# Nanobody substitutions against a flavin reductase-like protein

The target is a flavin reductase-like domain-containing protein from Micrococcales.

Target sequence: MTLNDEMVAPVHQQQLVSQEAFRGAMGAIPTPVSIVTTALGAPHGTTVSAFASLSLDPPMVLVSLQDNSDLLEMIRQTKRFGLNVLAYNQGDIAATFAQRGIDRFAQVDWQMDHGSPRLAGVASWTACRVADFVTAGDHVIVTGLVESAFDVDIAGLVYQHRRFGHFTPTEPAP

Starting nanobody, numbered sequentially rather than by an antibody scheme: DVQLQASGGGSVQAGGSLRLSCVASQNISSFALLGWYRQVPGSQRERVALIVGDYINYAGSVEGRFTISRDNAKNSIYLQMNNLKPEDSAVYYCRASNRLDYWGQGTQVTVSS

Predicted starting complex, target first:
Amino acid sequence: MTLNDEMVAPVHQQQLVSQEAFRGAMGAIPTPVSIVTTALGAPHGTTVSAFASLSLDPPMVLVSLQDNSDLLEMIRQTKRFGLNVLAYNQGDIAATFAQRGIDRFAQVDWQMDHGSPRLAGVASWTACRVADFVTAGDHVIVTGLVESAFDVDIAGLVYQHRRFGHFTPTEPAP
Amino acid sequence: DVQLQASGGGSVQAGGSLRLSCVASQNISSFALLGWYRQVPGSQRERVALIVGDYINYAGSVEGRFTISRDNAKNSIYLQMNNLKPEDSAVYYCRASNRLDYWGQGTQVTVSS
């Protein structure tokens, strides 16, 4: 028996966290819920939790989409997307836009706004022109320059521990 | 109510070629997305090639070897597959989509070494 047979390099499969532990840690984070939308002949959209403000000057956001996402490929063509941050009472919309094989836009009121579909009743809307696509792991980060935005004074939909909830302030409003 | 009929699969040796066809029951020019996908048993269905408006996208593993095309007059979508490799063996599905998704029934491609 040679020394080489018994001196195996460290097993690298344990250098990163397991998928199970990673999903557990991410599930503990209270996250906002959005519908990212675009229009290519018809409205398209999908439920996305991986989005954030990116820059103030210029005003930018980011969204993270799976690299095999149909919506991503449509956005590559349209170069535009809408970020529809859902209100506390829109959990059914979040579920609808996560399902395949249904006409998602038949079940919600919407209109075109700055070239992308805006859903009725959302807590926040940002209309974006694509700035860049950044591949990272199994996702693509899409950055957007914000051309128009508004918000409504209403609690946002939150997802944590695989359940929907909403923001509740810890202090009364002034 | 759109029906897609896929055909053209079969067995070939590595290095060979096949042309897959998909005939739609109605006008394909109205779809936002036309494409070919493939699936090996026990795995997720993976994208092979898409036409989205004027944009064409290929999976990296097939780029340069496969060509997607369309013929609106024949309501048909094609996948020309050249320099086939054993790892290309799968059931190939055509797809047409706008607000609803339509899938072909699949056609088996088997590439032997």

All structures and outcomes here are computed rather than measured, so read every effect on binding as a prediction.

## 1. L33F

Q: The starting design, which is the current lead, has no reliable pose on the target, so the contacts of its CDR1 residue Leu33 are unknown. How does L33F fare?

A: It ranks lower and is dropped. The pose remains uncertain with the aromatic ring, so contacts cannot explain the decline.

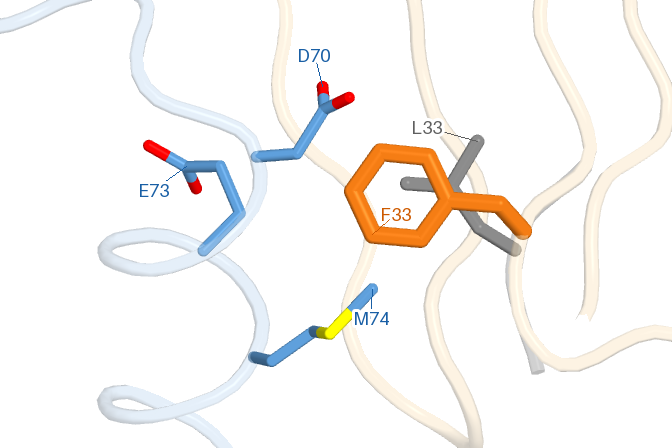
L33F is shown near target Asp70, Glu73 and Met74, with the old side chain gray, the new one orange and target residues blue. Here and below, any dashes link polar atoms that lie close in one sampled model; the discussion ignores those that don't recur across predictions.

## 2. R95Y

Q: Binder Arg95 lies in CDR3 and has no dependable partner in the starting model. What follows when R95Y trades its positive charge for an aromatic ring?

A: The predicted effect is negative, and Arg95 stays. The binder's placement is still too doubtful to suggest a cause.

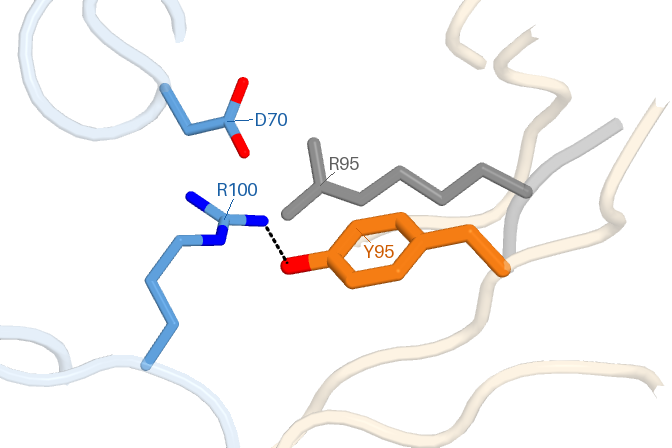
R95Y is shown with target Asp70 and Arg100.

## 3. V52Y

Q: V52Y puts a much larger side chain on the binder's CDR2, where no contacts can be assigned to Val52. How does this variant compare?

A: It underperforms the starting design in silico, so valine is retained. The extra bulk brings no trustworthy pose, and the reason for the loss is unclear.

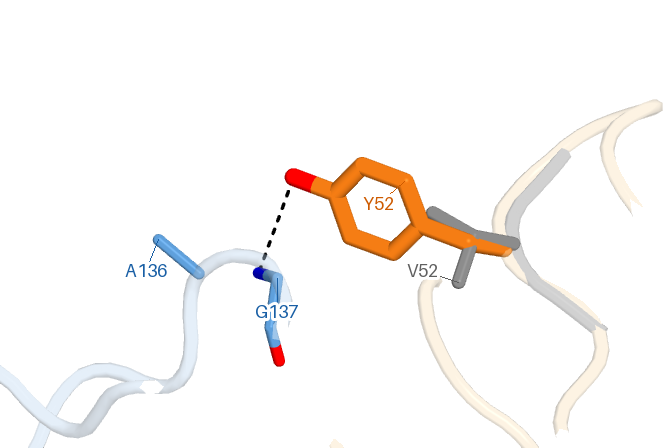
V52Y is shown near target Ala136 and Gly137, with the old binder laid onto the new pose.

## 4. R99T

Q: R99T replaces a long, charged CDR3 side chain with a short, polar one. The contacts of binder Arg99 are unresolved. What happens?

A: The variant ranks lower and is set aside. Neither design docks convincingly, so no particular interaction can be blamed.

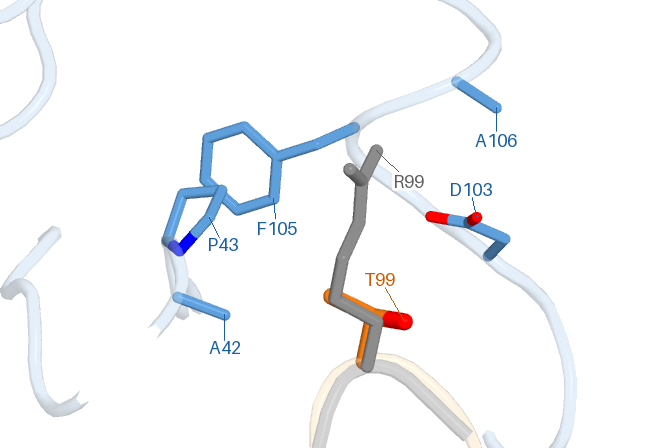
R99T is shown with target Ala42, Pro43, Asp103, Phe105 and Ala106.

## 5. S97L

Q: S97L replaces a small, polar CDR3 side chain with a larger, hydrophobic one. Binder Ser97 has no established contacts. What is the effect?

A: The predicted effect is strongly positive, and this variant becomes the current lead. The binder now has a well-defined pose, with Leu97 resting against Asp70 and Met74 on a target helix. Leucine probably helps anchor the loop by covering the methionine's nonpolar surface, which serine is too small and polar to do.

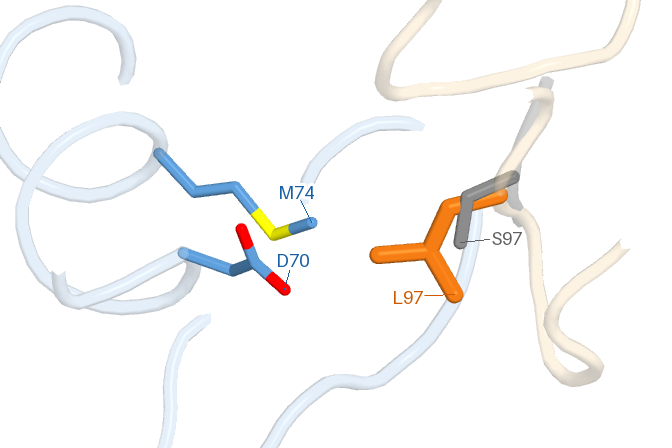
S97L is shown with target Asp70 and Met74.

## 6. N98Y

Q: In the current lead, CDR3 residue Asn98 only grazes target His44. Does N98Y change the ranking?

A: The ranking is essentially unchanged, and Asn98 stays. Tyr98 lies against target Ala42, and binder Ala32 picks up target His44 and Met74, but binder Leu97 loses touch with target Asp70. These shifts may offset one another.

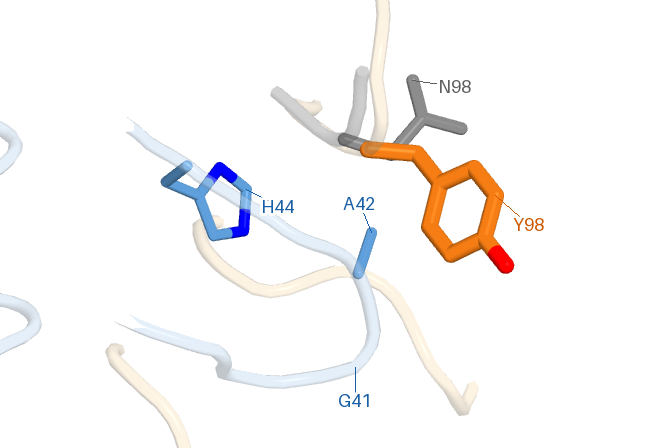
N98Y is shown with target Gly41, Ala42 and His44.

## 7. G53V

Q: Binder Gly53, in CDR2, makes faint contact with target Leu40 and Gln77. What comes of adding a branched side chain through G53V?

A: The variant underperforms in silico, so glycine is kept. Val53 packs against target Leu40 and binder Val52 reaches target Gln77. However, binder Arg47 loses its salt bridge to target Glu73, and binder Asp54 loses its backbone hydrogen bond to target Gln77. Making room for valine may shift the binder along the helix.

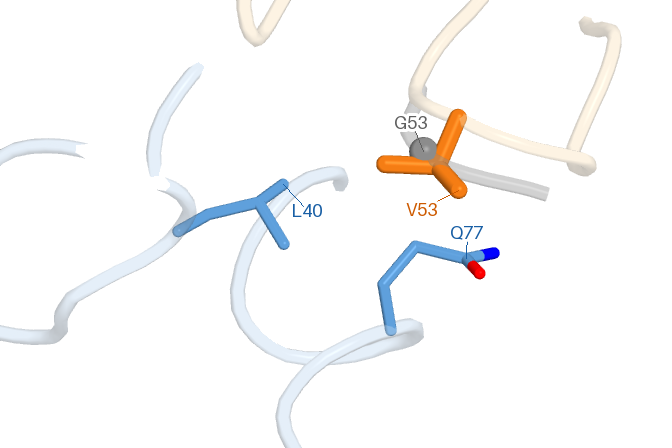
G53V is shown with target Leu40 and Gln77.

## 8. S29T

Q: Binder Ser29, in CDR1, has no persistent contact with the target. What does the extra methyl group of S29T do?

A: The predicted effect is neutral, and the substitution is not adopted. Thr29 also stays clear of the target, which probably explains the tolerance. A salt bridge appears between binder Asp101 and target Arg100 without lifting the ranking.

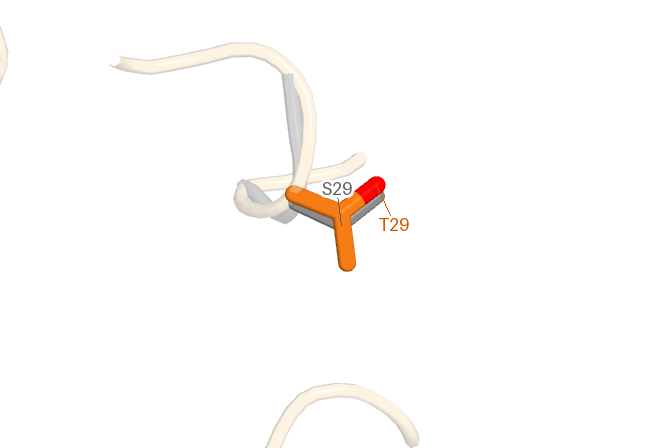
S29T is shown with no target residue close enough to draw.

## 9. D54G

Q: Binder Asp54, in CDR2, forms a backbone hydrogen bond to target Gln77. How does the design respond when D54G removes its side chain?

A: It ranks about level with the current lead, which keeps Asp54. Gly54 only brushes target Gln77, suggesting that neither the hydrogen bond nor the acidic side chain contributes much on balance.

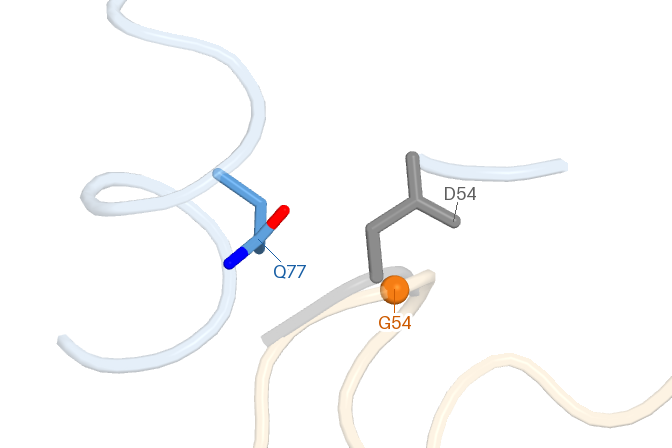
D54G is shown with target Gln77.

## 10. D101N

Q: The binder's CDR3 residue Asp101 has marginal contact with Gly101 in a target loop. D101N keeps its shape but removes its charge. What is the result?

A: This variant ranks lower and is discarded. Asn101 has no lasting target contact, and binder Arg99 no longer rests on target Ala42. The aspartate may help position CDR3, although its own contacts do not explain the loss.

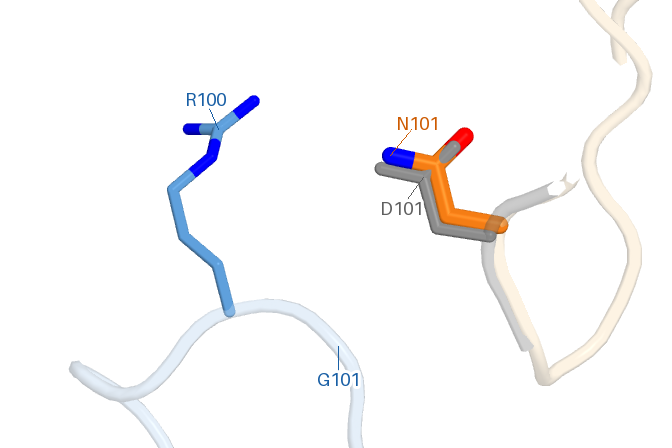
Binder substitution D101N is shown with target Arg100 and Gly101.

## 11. L33F with Leu97 present

Q: In the current lead, CDR1 residue Leu33 sits against target Asp70 and Met74. How does L33F fare in this setting?

A: It outperforms the current lead in silico and is carried forward with S97L. Phe33 touches the same target residues, while binder Val52 loses contact with target Met74. The broad ring plausibly fits the methionine better than leucine does. The same substitution ranks lower in the starting design, so its benefit appears to depend on the pose that comes with Leu97.

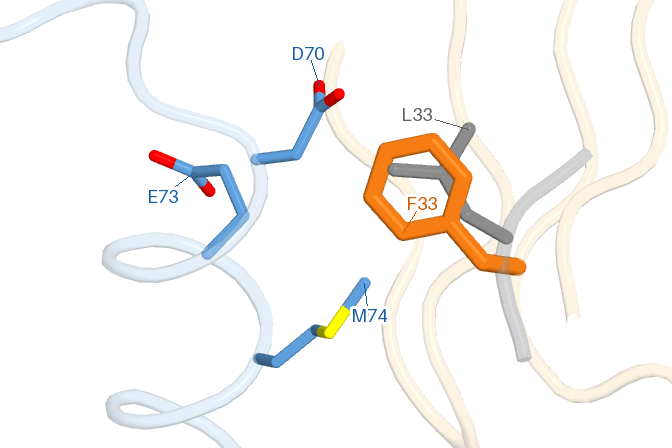
L33F is shown with target Asp70, Glu73 and Met74.

## 12. F33M

Q: Binder Phe33 now covers target Asp70 and Met74. What happens when F33M exchanges the ring for a flexible hydrophobic chain?

A: The predicted effect is negative, and Phe33 remains. Met33 keeps the same partners, but the backbone hydrogen bond from binder Asp54 to target Gln77 disappears. With leucine and methionine both behind phenylalanine in this pose, a flat, rigid ring seems to offer more than hydrophobicity alone.

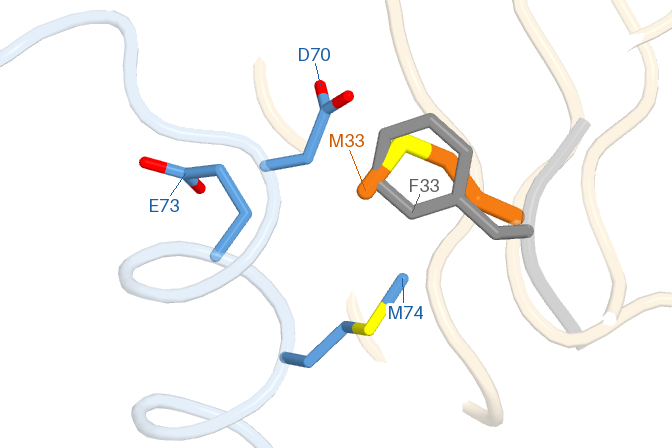
F33M is shown with target Asp70, Glu73 and Met74.

## 13. R99L

Q: Binder Arg99, in CDR3, lies against target loop residues Ala42, Pro43 and Asp103, forming a salt bridge with that aspartate. How does R99L compare?

A: It ranks far lower, and arginine is retained. Leu99 touches the same residues but cannot form the salt bridge. Hydrogen bonds from binder Asp54 to target Gln77 and from binder Asn57 to target Glu73 also vanish. The likeliest cost is leaving target Asp103 beside a nonpolar group without its charged partner.

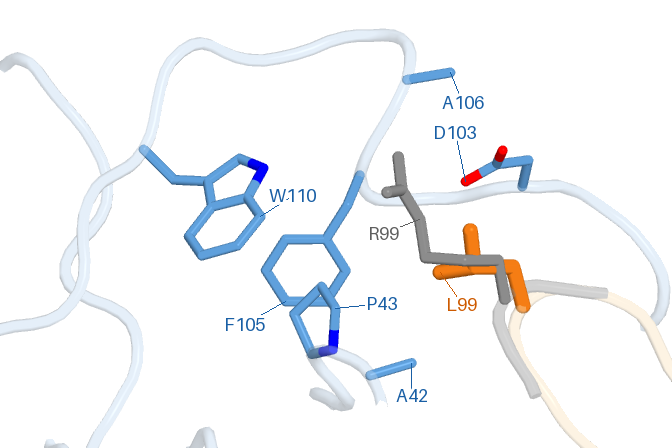
R99L is shown with target Ala42, Pro43, Asp103, Phe105, Ala106 and Trp110.

## 14. N57A

Q: Binder Asn57, in CDR2, hydrogen-bonds to target Glu73. What is the effect of trimming it with N57A?

A: The variant performs about equally in silico, and Asn57 stays. Ala57 has no stable target contact, and target Gln77 loses both its hydrogen bond with binder Asp54 and its packing with binder Tyr55. These interactions appear dispensable, perhaps because water readily replaces polar partners here.

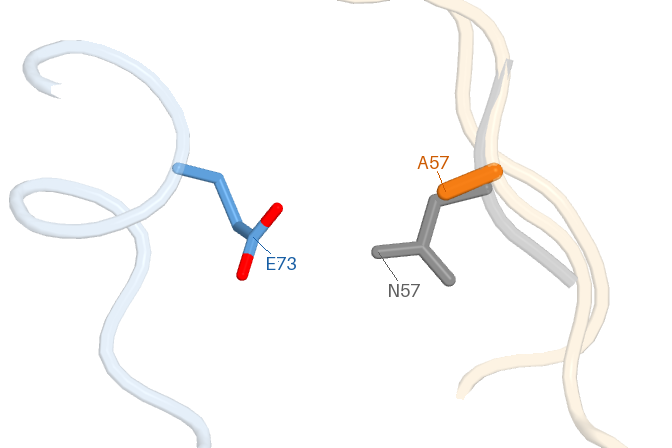
N57A is shown with target Glu73.

## 15. Y55R

Q: Binder Tyr55, in CDR2, leans on Gln77 of the target helix. What follows when Y55R introduces a long, positively charged side chain?

A: The variant ranks higher and becomes the current lead, adding Y55R to L33F and S97L. Arg55 contacts target Arg76 as well as Gln77, despite bringing like charges close. Binder Val52 regains target Met74, while binder Asn57 loses its hydrogen bond to target Glu73. Arginine's reach may supply enough packing to outweigh the repulsion.

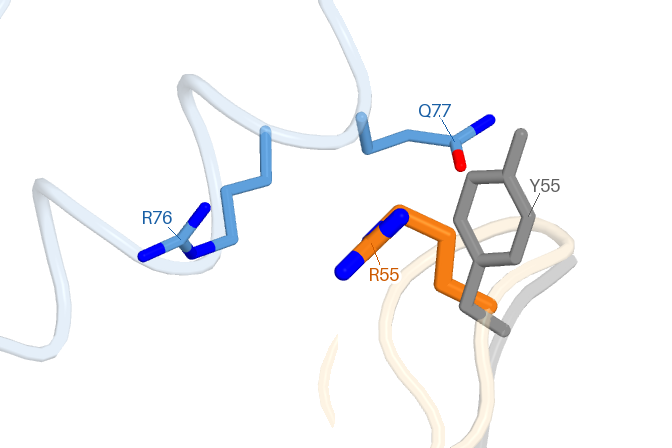
Y55R is shown with target Arg76 and Gln77.

## 16. R55F

Q: Binder Arg55 lies along target Arg76 and Gln77, with the positive charges near each other. How does the uncharged ring of R55F fare?

A: It underperforms in silico, so Arg55 is kept. Phe55 touches only target Gln77. Binder Asn57 recovers its hydrogen bond to target Glu73, and binder Asp54 loses its bond to target Gln77. Neither aromatic residue tried here packs against target Arg76, which supports the idea that reach matters.

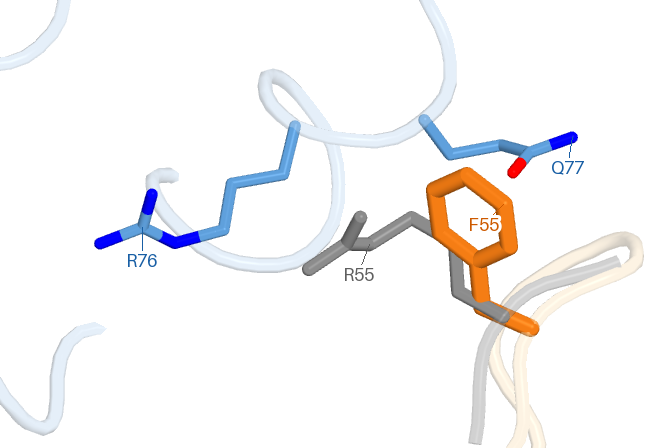
R55F is shown with target Arg76 and Gln77.

## 17. L50P

Q: Binder Leu50, in CDR2, scarcely meets target Glu73. What does L50P do?

A: Its predicted effect is negative, and leucine stays. Pro50 is just as peripheral, but binder framework residue Arg47 loses its packing with target Asn68 and its salt bridge to target Glu73. Binder Val52 leaves target Met74, and binder Asp101 approaches the like-charged target Asp70. Proline restricts the backbone and lacks an amide hydrogen, so it may distort the support for neighboring contacts.

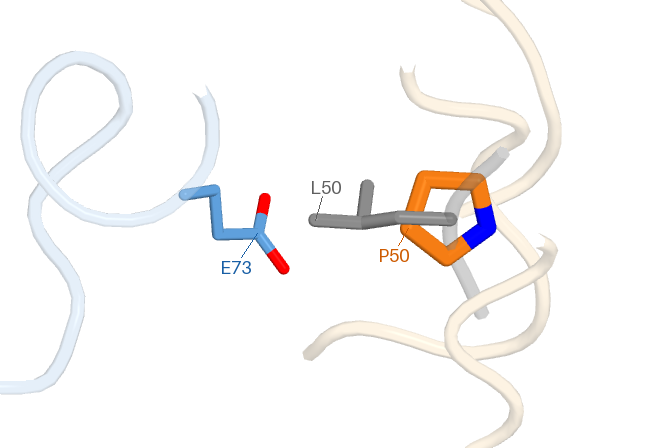
L50P is shown with target Glu73.

## 18. L97I

Q: In the current lead, CDR3 residue Leu97 rests on target Met74. Does moving the side chain's branch point through L97I matter?

A: The two designs rank about the same, and Leu97 is retained. Ile97 also meets target Met74, and binder Asn57 regains its hydrogen bond to target Glu73. The position seems to accept either shape of a hydrophobic side chain this size.

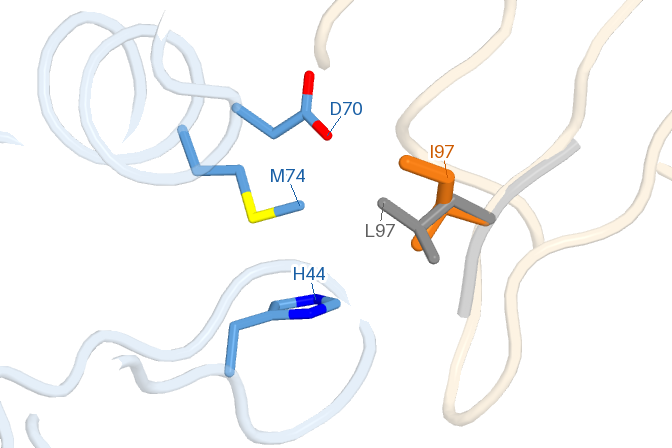
L97I is shown with target His44, Asp70 and Met74.

## The best design overall

The best design combines L33F, Y55R and S97L. It ranks far higher than the starting nanobody, and its interface is predicted with confidence.

Final sequence: DVQLQASGGGSVQAGGSLRLSCVASQNISSFAFLGWYRQVPGSQRERVALIVGDRINYAGSVEGRFTISRDNAKNSIYLQMNNLKPEDSAVYYCRALNRLDYWGQGTQVTVSS

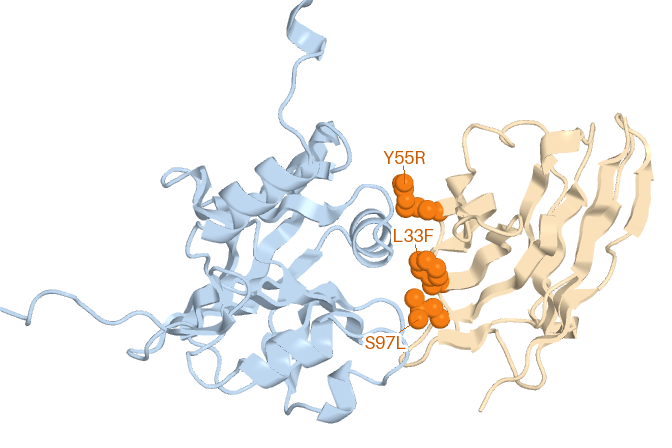
The whole final complex is shown with the target pale blue, the binder pale orange and the side chains that differ from the start as orange spheres.

## What this target wants from a binder

The predictions favor nonpolar cover for target Met74: leucine or isoleucine at binder position 97 and, with Leu97 in place, phenylalanine at 33. Binder Val52 joins this patch. Farther along the helix, arginine at binder position 55 is favored over tyrosine or phenylalanine, even beside target Arg76.

Charge pairing surrounds this core in the model. The clearest case is binder Arg99 with target Asp103, where leucine's packing is no substitute. Binder Arg47 pairs with target Asp70 and Glu73, and binder Arg95 with target Asp70, though no variant isolates their contributions in a reliable pose. Further packing comes from binder Ala32 on target Leu40 and binder Leu100 on target Ile102 and Asp103.

On the binder, the predictions disfavor removing the charge at 99 or 101, placing valine at 53, or placing proline at 50. The substitutions tried at 29, 54, 57 and 98 make little difference, so gaining or losing a peripheral contact is by itself a poor guide to predicted binding.